Editing an antibody Fv against ferrous iron transport protein A

The target, ferrous iron transport protein A from Eubacteriales: MERLVSLSGLKTGESAMITELLAQGAMYARLLDLGFTCGSRVCCLFSSALGNPRAYWVRGTVIALRHADAELVLCEAQPGEPEGEA

The starting Fv: VH: QVQLQQSAAELARPGASVKMSCKASGYTSTSQYIHWVKQRPGQGLEWIGYILIYLGRTEYNQNFKDKTTLTADKSSSTAYMQLNSLTSEDSAVYYCARFDDQEGTSYWGQGTLVTVSA VL: DIVLTQSPASLAVSLGQRATISCRASESLDVGDTIFLNWFQQTPGQPPKLLIYGASNLQSGVPARFSGSGSGTDFSLNIHPMEEDDTAMYFCQQVYDDRYTFGGGTKLEIK

In silico complex, binder last:
Amino acid sequence: MERLVSLSGLKTGESAMITELLAQGAMYARLLDLGFTCGSRVCCLFSSALGNPRAYWVRGTVIALRHADAELVLCEAQPGEPEGEA
Amino acid sequence: QVQLQQSAAELARPGASVKMSCKASGYTSTSQYIHWVKQRPGQGLEWIGYILIYLGRTEYNQNFKDKTTLTADKSSSTAYMQLNSLTSEDSAVYYCARFDDQEGTSYWGQGTLVTVSA
Amino acid sequence: DIVLTQSPASLAVSLGQRATISCRASESLDVGDTIFLNWFQQTPGQPPKLLIYGASNLQSGVPARFSGSGSGTDFSLNIHPMEEDDTAMYFCQQVYDDRYTFGGGTKLEIK
């Protein structure tokens, strides 16, 4: 698969499928508790120009992550998802 | 099967630099943290730092920030550690290791011996 | 950085008796019910070997005479009964943050 991106690379409105958490230790456990699990769909709701904070829709909730934390969520891009195509 | 293969022993003079390698093979994922650990003869284990190969992201023990540089080559799954400005205190075995705390396993390289002598 | 203080630095124990090694962390290693502390054994000339993860979970293939306990900042490794093969160095390791530091180590010998 050549379409792996970190969650921090999603622009506002883009979606992806989580494939792997790159975090270790307590951060790994915290990301799982927040709903960032392998196979879950995530959508970027807000990405500021400065890269912090970032807001994501995952498993029915809105979660804010810092850029450094979002960097550790590896995703597969969803290039075929329609986005209001009329 | 995960394996970590380290480069050969190094003999160096004070003030020089050495660069050693740690090649990961077998089981690979993008969550490849390679940790580096120093052990002088008969002494304890000192955590030096890590590199996350996929991102090139590093963290260092404060005591090693000025001594070490961690780099990686993602295409070959190889991590590197450079030791600068060598002194006799740098004579040690240096391990690379991967820790999988979710499965309760650890994988260690065989160690690279660095000997610093005049 | 999280500091791990092991004690004692050296311990001699008679065959069949109990060896107890302690490890104190400078901050809590707990997140909920999960504890981010490991114990390693190292025999001369070998890399360290994982004995216990999560403070109390025995690694596969490790004899039941090894046990770990503790939470928060205070942890112990117990070996009972002490056997000849248990002569080694023992290290605690925190894996709470991404800076996987070790305790200073304990040399365990037969008395």
């Amino acid at each position: 698969m050549e379409r792996l991106v970190s969650l921090s690379g999603l622009k506002t409105g883009e979606s992806a499928m989580i494939t792997e958490l790159l975090a270790q230790g307590a951060m790994y456990a915290r990301l799982l508790d927040l709903g960032f699990t392998c196979g879950s769909r995530v959508c970027c709701l807000f990405s500021s120009a400065l890269g912090n904070p970032r807001a994501y829709w995952v498993r029915g909730t809105v979660i804010a992550l810092r850029h450094a934390d979002a960097e550790l969520v590896l995703c597969e891009a969803q290039p075929g998802e329609p986005e209001g195509e009329a | 099967q995960v394996q970590l293969q380290q480069s050969a022993a190094e003999l160096a003079r004070p003030g020089a630099s050495v660069k050693m390698s740690c090649k990961a093979s077998g089981y690979t994922s993008t969550s490849q943290y390679i940790h580096w650990v120093k052990q002088r003869p008969g002494q304890g284990l000192e955590w030096i730092g890590y590199i996350l190969i996929y991102l090139g992201r590093t963290e260092y023990n404060q005591n090693f920030k000025d001594k070490t540089t961690l780099t990686a080559d993602k295409s070959s799954s190889t991590a590197y550690m450079q030791l600068n400005s060598l002194t006799s205190e740098d004579s040690a075995v240096y391990y690379c290791a991967r820790f999988d705390d979710q499965e309760g396993t650890s994988y260690w390289g065989q160690g690279t011996l660095v000997t610093v002598s005049a | 950085d999280i500091v791990l203080t092991q004690s004692p630095a050296s311990l001699a124990v008679s065959l069949g008796q109990r060896a107890t090694i302690s490890c104190r962390a400078s901050e809590s290693l707990d997140v909920g019910d999960t504890i981010f502390l490991n114990w390693f054994q190292q025999t001369p000339g070998q890399p360290p070997k994982l004995l216990i993860y999560g403070a109390s979970n025995l690694q596969s293939g490790v004899p039941a005479r090894f046990s770990g306990s503790g939470s928060g900042t205070d942890f112990s490794l117990n070996i009972h009964p002490m056997e000849e093969d248990d002569t080694a160095m023992y290290f605690c390791q925190q894996v709470y943050d991404d800076r996987y530091t070790f305790g200073g180590g304990t040399k365990l010998e037969i008395k």

Numbering is sequential along each chain. Every structure and outcome here comes from computation, and none from a laboratory measurement.

The site spans target strand residues E20 and L74, the L22 to G25 loop, and helical residues A26, Y28, A68, E71 and L72. VH covers most of it, while VL meets Q24 to A26. Each step edits the template, meaning the best design so far, and is compared with it.

1. Q: In CDR-H2, VH Y54 rests on target L74, and VH L55 on L22 and E71. Does VH Y54R+L55A disrupt association with the target? A: Yes, predicted association is weaker. The variant cannot be placed with confidence. Trading a ring for a charge and shortening a leucine probably leaves the target's leucines poorly covered.

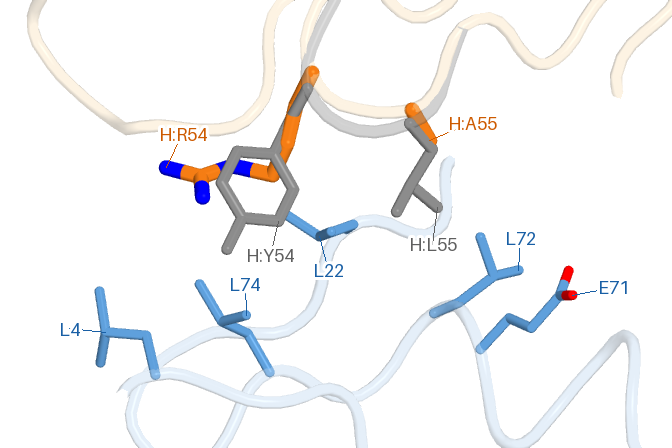
VH Y54R+L55A by target L22, E71 and L74, with old side chains gray, new ones orange and target residues blue. In every panel, a dashed line is a polar contact in that particular model; a bond that most other predictions lack is treated as absent in the text.

2. Q: VH L55 lies against target L22 and E71, and VL D98 in CDR-L3 grazes Q24. Would VH L55E + VL D98N count as affinity-maturing? A: No, predicted affinity erodes sharply. No reliable pose emerges. A glutamate beside target E71 could repel it, although the VL edit may share the blame.

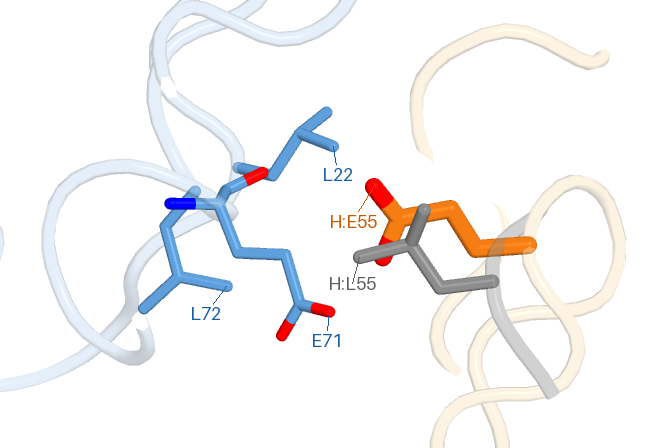
VH L55E, laid onto the template's pose, near target L22, E71 and L72.

3. Q: VH L55 contacts target L22 and E71, and VH Q102 in CDR-H3 leans on Y28. Is VH L55I+Q102R an upgrade over the template? A: Yes, it's a predicted upgrade, and becomes the template. VH I55 keeps the E71 contact, while VH R102 both lies against Y28 and hydrogen-bonds to it. VH D101 loses its bond to the target's G25 backbone. Arginine's long reach and flat, hydrogen-donating tip plausibly suit a tyrosine, but neither edit is tested alone.

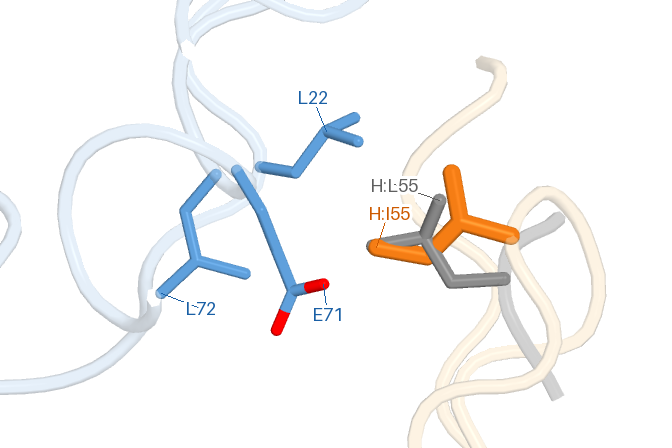
VH L55I beside target L22, E71 and L72.

4. Q: VL Y100 in CDR-L3 presses against target Q24 and hydrogen-bonds to it. Does VL Y100D disrupt association? A: Yes, modelled association suffers. The aspartate only brushes Q24, and VH H35 loses its own bond to that residue, although VH D101 regains its bond to G25. The likely cost is an unpaired charge near a partly enclosed glutamine, along with the lost contacts.

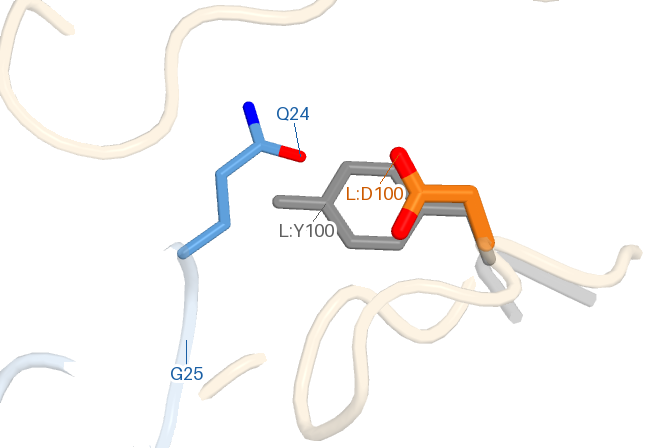
VL Y100D with target Q24 and G25.

5. Q: VH S29 and F99 lightly touch target E20 and Q24, respectively. VH R102 bonds to Y28, and VL Y96 lies on A26 with a backbone-to-backbone hydrogen bond. Would VH S29H+F99N+R102L + VL Y96V mature affinity? A: No, computed affinity falls steeply, and the pose is uncertain. Leucine cannot make the arginine's hydrogen bond, and valine offers A26 less surface, but the four edits cannot be separated.

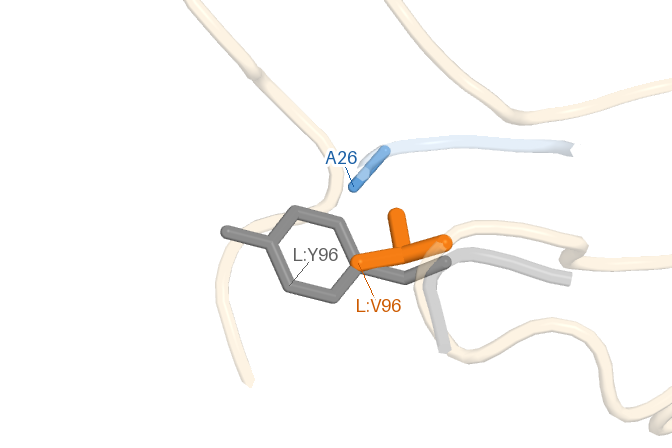
VL Y96V next to target A26.

6. Q: VH Y50 and VL D98 skim target Q24, VL F36 in CDR-L1 covers G25 and A26, and VL Y96 holds A26. Is VH Y50Q + VL F36I+Y96D+D98P an upgrade? A: No, it's a large predicted downgrade, with no dependable pose. Three aromatic rings go at once. Glycine and alanine leave a flat surface that rings can cover well, which may explain part of the loss.

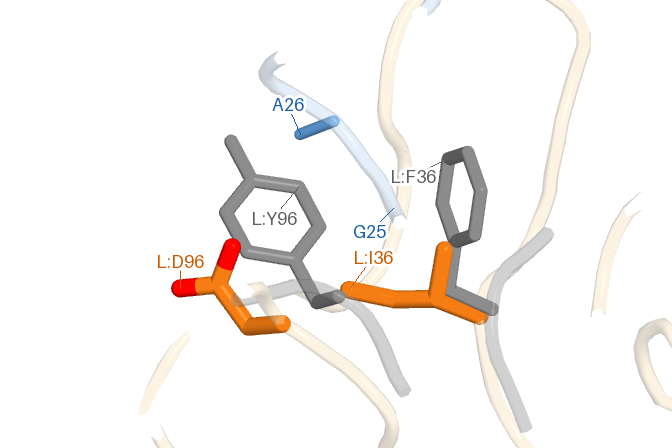
VL Y96D+F36I, laid onto the template's pose, by target G25 and A26.

7. Q: VH F99 has only marginal contact with target Q24, as does VL V95 with G25. Does VH F99L + VL V95T disrupt association? A: Yes, predicted association is badly disrupted. Both new residues remain marginal, yet VH R102 loses its hydrogen bond to Y28. The direct contacts do not explain so large a drop; these positions may support the shape of the CDR3 loops.

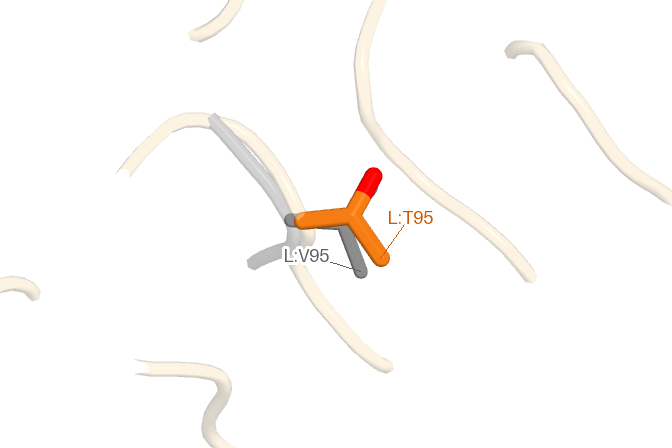
VL V95T, with no target residue close enough to draw.

8. Q: In CDR-H1, VH S29 grazes target E20, VH S31 grazes E20 and L22, and VH H35 bonds to Q24. VH Y54 rests on L74. Would VH S29W+S31G+H35L+Y54H mature affinity? A: No, expected affinity drops heavily, and the binder has no convincing placement. Lost hydrogen bonding at VH 35, reduced cover for L74 and a reshaped CDR-H1 are all possible causes.

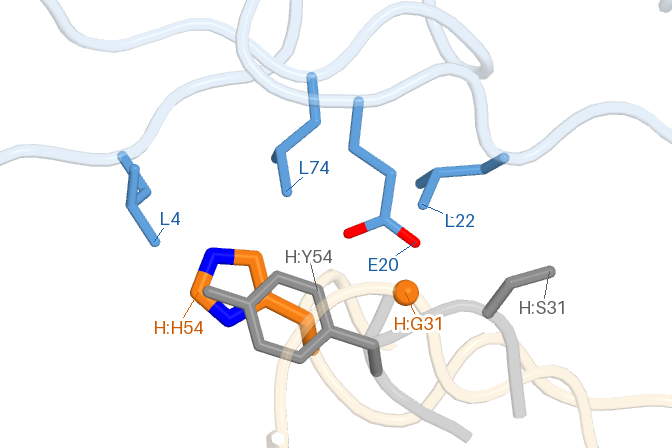
VH Y54H+S31G near target E20, L22 and L74.

9. Q: VH S29 brushes target E20 and VH T30 bonds to it. VL F36 covers G25 and A26, and VL Y100 bonds to Q24. Is VH S29I+T30S + VL F36G+Y100W an upgrade? A: No, it's a predicted downgrade. VH I29 reaches target L4 and L74, and CDR-H3 gains bonds to Q24 and G25. However, VH S30 touches E20 without bonding, and neither new VL residue keeps steady contact. VH H35, Y54 and I55 also lose their holds on Q24, L74 and E71. The losses apparently outweigh the gains.

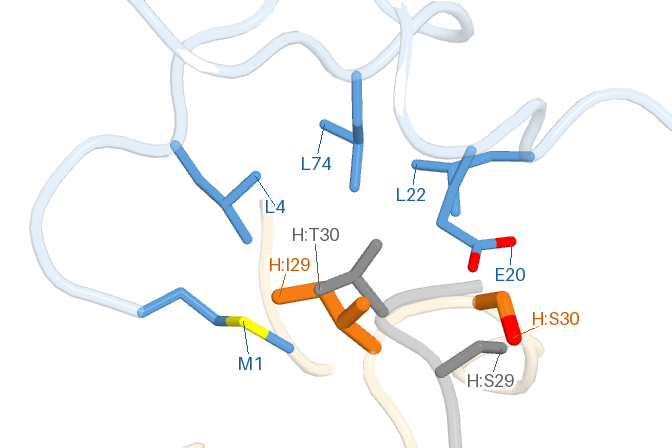
VH S29I+T30S near target L4, E20 and L74, with the old binder laid onto the new pose.

10. Q: VH T30 bonds to target E20. VH Y33 bonds to the L22 backbone and lies across L22 and Q24. VH F99 skims Q24, and VL Y96 holds A26. Does VH T30A+Y33A+F99W + VL Y96T disrupt association? A: Yes, severely in the prediction, and no trustworthy pose remains. The alanines remove two hydrogen-bonding side chains and a central ring, a plausible cause, though the other edits may contribute.

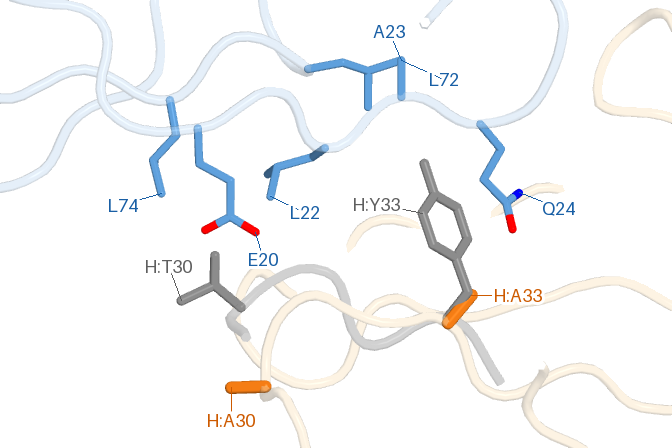
VH Y33A+T30A, laid onto the template's pose, by target E20, L22 and Q24.

11. Q: VH I55 sits against target E71, and VL D98 grazes Q24. Would VH I55R + VL D98Y mature affinity? A: No, modelled affinity erodes greatly, and the pose is unresolved. Arginine could in principle pair with E71, but VH R57 already does. A second long cation may crowd that spot, or the VL edit may be responsible.

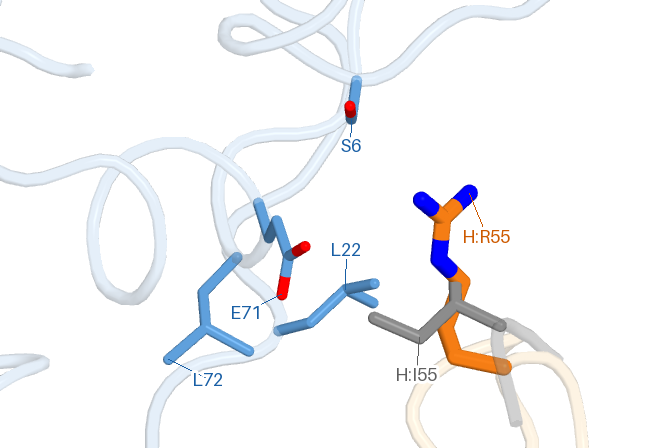
VH I55R among target S6, L22, E71 and L72.

12. Q: VH T30 bonds to target E20, while VH Y33 bonds to the L22 backbone and covers L22 and Q24. Is VH T30H+Y33T an upgrade? A: No, it's a computed downgrade. VH H30 keeps a bond to E20, adds a backbone bond to it, and reaches L4 and L74. VH T33, however, retains only Q24, and VH I55 slips off E71. Since position 30 gains contacts, losing the tyrosine's hold on L22 is the likelier cause.

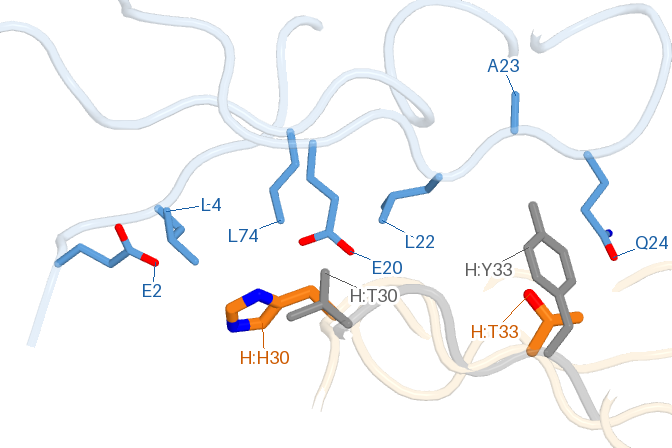
VH T30H+Y33T with target L4, E20, L22, Q24 and L74.

13. Q: VH R57 in CDR-H2 forms a salt bridge with target E71, bonds to the A68 backbone and lies on L72. Does VH R57Y disrupt association? A: Yes, predicted association is greatly weakened, with no credible pose. This single edit isolates the position. Tyrosine cannot replace the charge pairing, and probably cannot match arginine's ability to serve three partners at once.

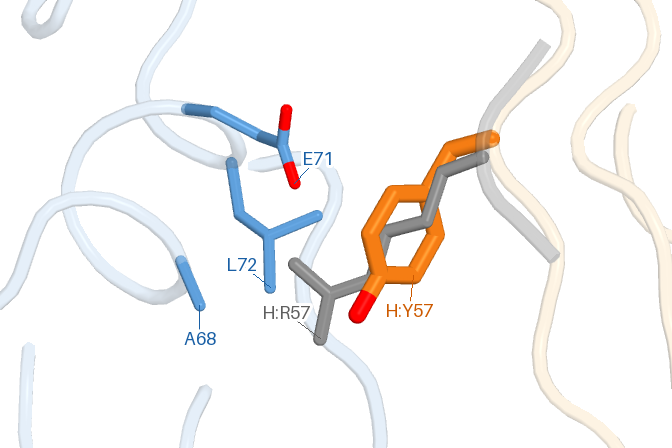
VH R57Y, laid onto the template's pose, near target A68, E71 and L72.

14. Q: VH I55 rests against target E71. Would VH I55N mature affinity? A: No, predicted affinity erodes. The asparagine makes no lasting target contact, although VH Y54 now touches L22. Together with the alanine, glutamate and arginine variants, this suggests that the position prefers a sizeable nonpolar side chain.

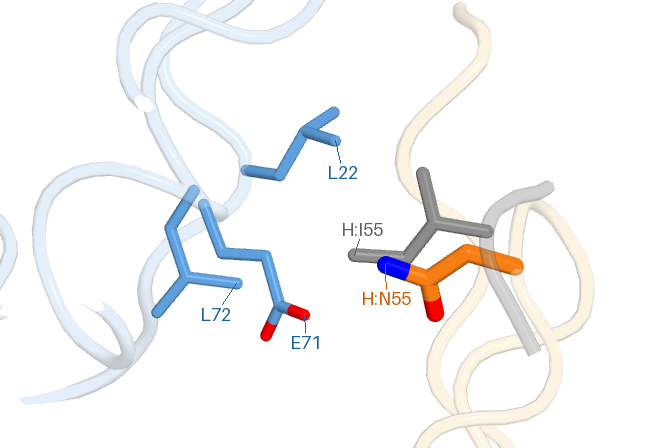
VH I55N beside target L22, E71 and L72.

15. Q: VH I55 contacts target E71, VH R102 bonds to Y28, VH S106 has no steady contact, and VL V95 brushes G25. Is VH I55L+R102Q+S106A + VL V95S an upgrade? A: No, it's a steep predicted downgrade, and the placement is doubtful. Two edits undo step 3 and presumably give up its gain. VL V95 also turns polar, as in step 7, which hints at a supporting role without proving one.

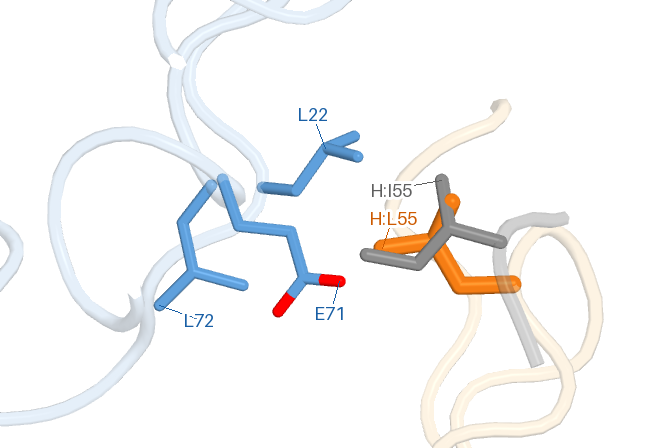
VH I55L near target L22, E71 and L72.

16. Q: VH Y50 lightly touches target Q24, and VH D101 lightly touches G25. Does VH Y50L+D101I disrupt association? A: Yes, computed association declines. VH I101 settles against Q24, but VH L50 makes no steady contact, VH H35 loses its bond to Q24, and VL Y100 no longer packs against it. The nonpolar replacements seem to unsettle the glutamine's surroundings.

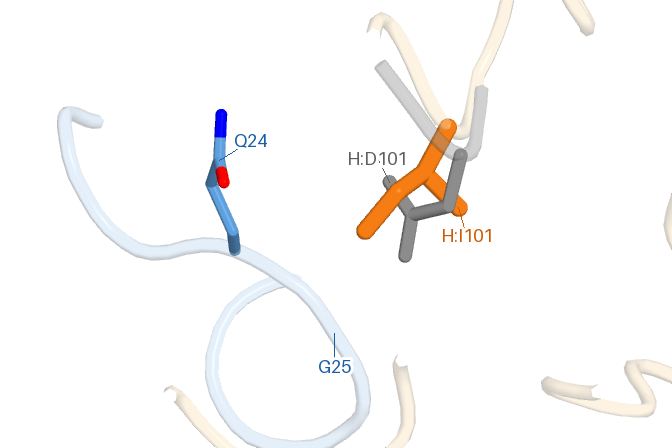
VH D101I with target Q24 and G25.

17. Q: VH T30 hydrogen-bonds to target E20. Would VH T30R mature affinity? A: Yes, predicted affinity matures, and this becomes the template. VH R30 forms a salt bridge and a backbone hydrogen bond with E20, and lies over L4 and L74. VH S31 gains a bond to the L22 backbone. Arginine likely fits because its aliphatic stem covers leucines while its tip pairs with an acid. The edit stands alone, so it earns the credit.

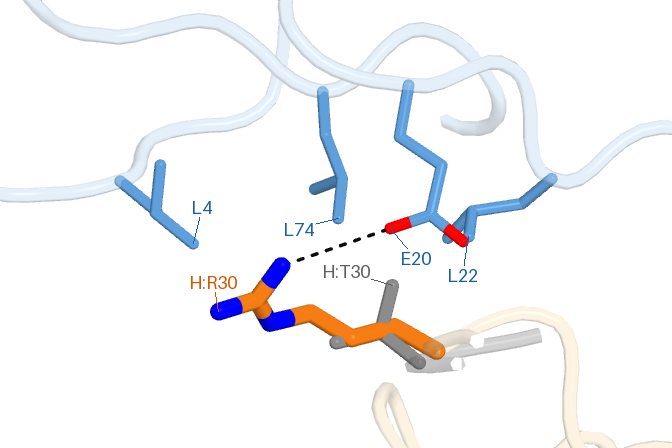
VH T30R by target L4, E20, L22 and L74.

18. Q: VH D101 grazes target G25. In CDR-L1, VL V31 touches A26 and VL F36 covers G25 and A26, while VL Y100 bonds to Q24. Is VH D101S + VL V31F+F36Y+Y100P an upgrade? A: Yes, it's a predicted upgrade, and is carried forward. VL F31 extends along the target helix to A26, A29 and R30, and VL Y36 preserves the cover on G25 and A26. VH S101 remains marginal, and VL P100 has no steady contact. The wider helix contact is a plausible source of the gain, though no edit is isolated. VL Y100's bond is evidently dispensable in this combination.

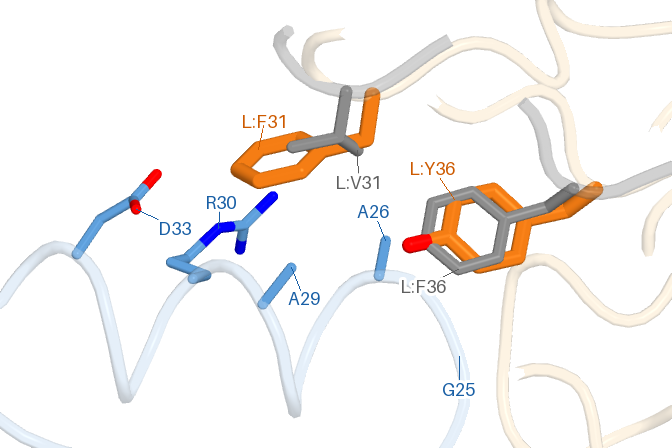
VL V31F+F36Y against target G25, A26, A29, R30 and D33.

The best design overall carries VH T30R+L55I+D101S+Q102R + VL V31F+F36Y+Y100P. Its modelled interface is confident, and it is predicted to bind far better than the start.

Its sequence: VH: QVQLQQSAAELARPGASVKMSCKASGYTSRSQYIHWVKQRPGQGLEWIGYILIYIGRTEYNQNFKDKTTLTADKSSSTAYMQLNSLTSEDSAVYYCARFDSREGTSYWGQGTLVTVSA VL: DIVLTQSPASLAVSLGQRATISCRASESLDFGDTIYLNWFQQTPGQPPKLLIYGASNLQSGVPARFSGSGSGTDFSLNIHPMEEDDTAMYFCQQVYDDRPTFGGGTKLEIK

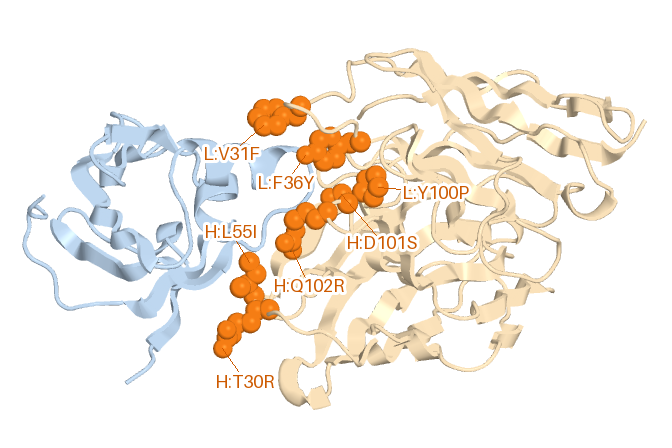
The whole final complex, with the target pale blue, the binder pale orange and side chains that differ from the start as orange spheres.

What does this target want from a binder? The predictions favor arginines where acids border leucines. In the final model, VH R30 pairs with target E2 and E20 over L4 and L74, and VH R57 pairs with E71 beside L72. These two have the clearest support, from single edits. Between them, target L22 and L74 favor aromatic or branched nonpolar cover from VH Y33, L52, Y54 and I55, with VH Y33 and S31 bonding to the L22 backbone. At the helix, the predictions favor VH R102 on target Y28, and rings at VL 31, 36 and 96 over the surface from G25 to R30, though this evidence comes from combined edits.

The predictions disfavor replacing VH R57, shrinking VH Y33, placing polar or charged residues at VH 55, and putting aspartate at VL 100. They also suggest leaving VH F99 and VL V95 alone: both scarcely contact the target, yet every variant that changes either fares far worse.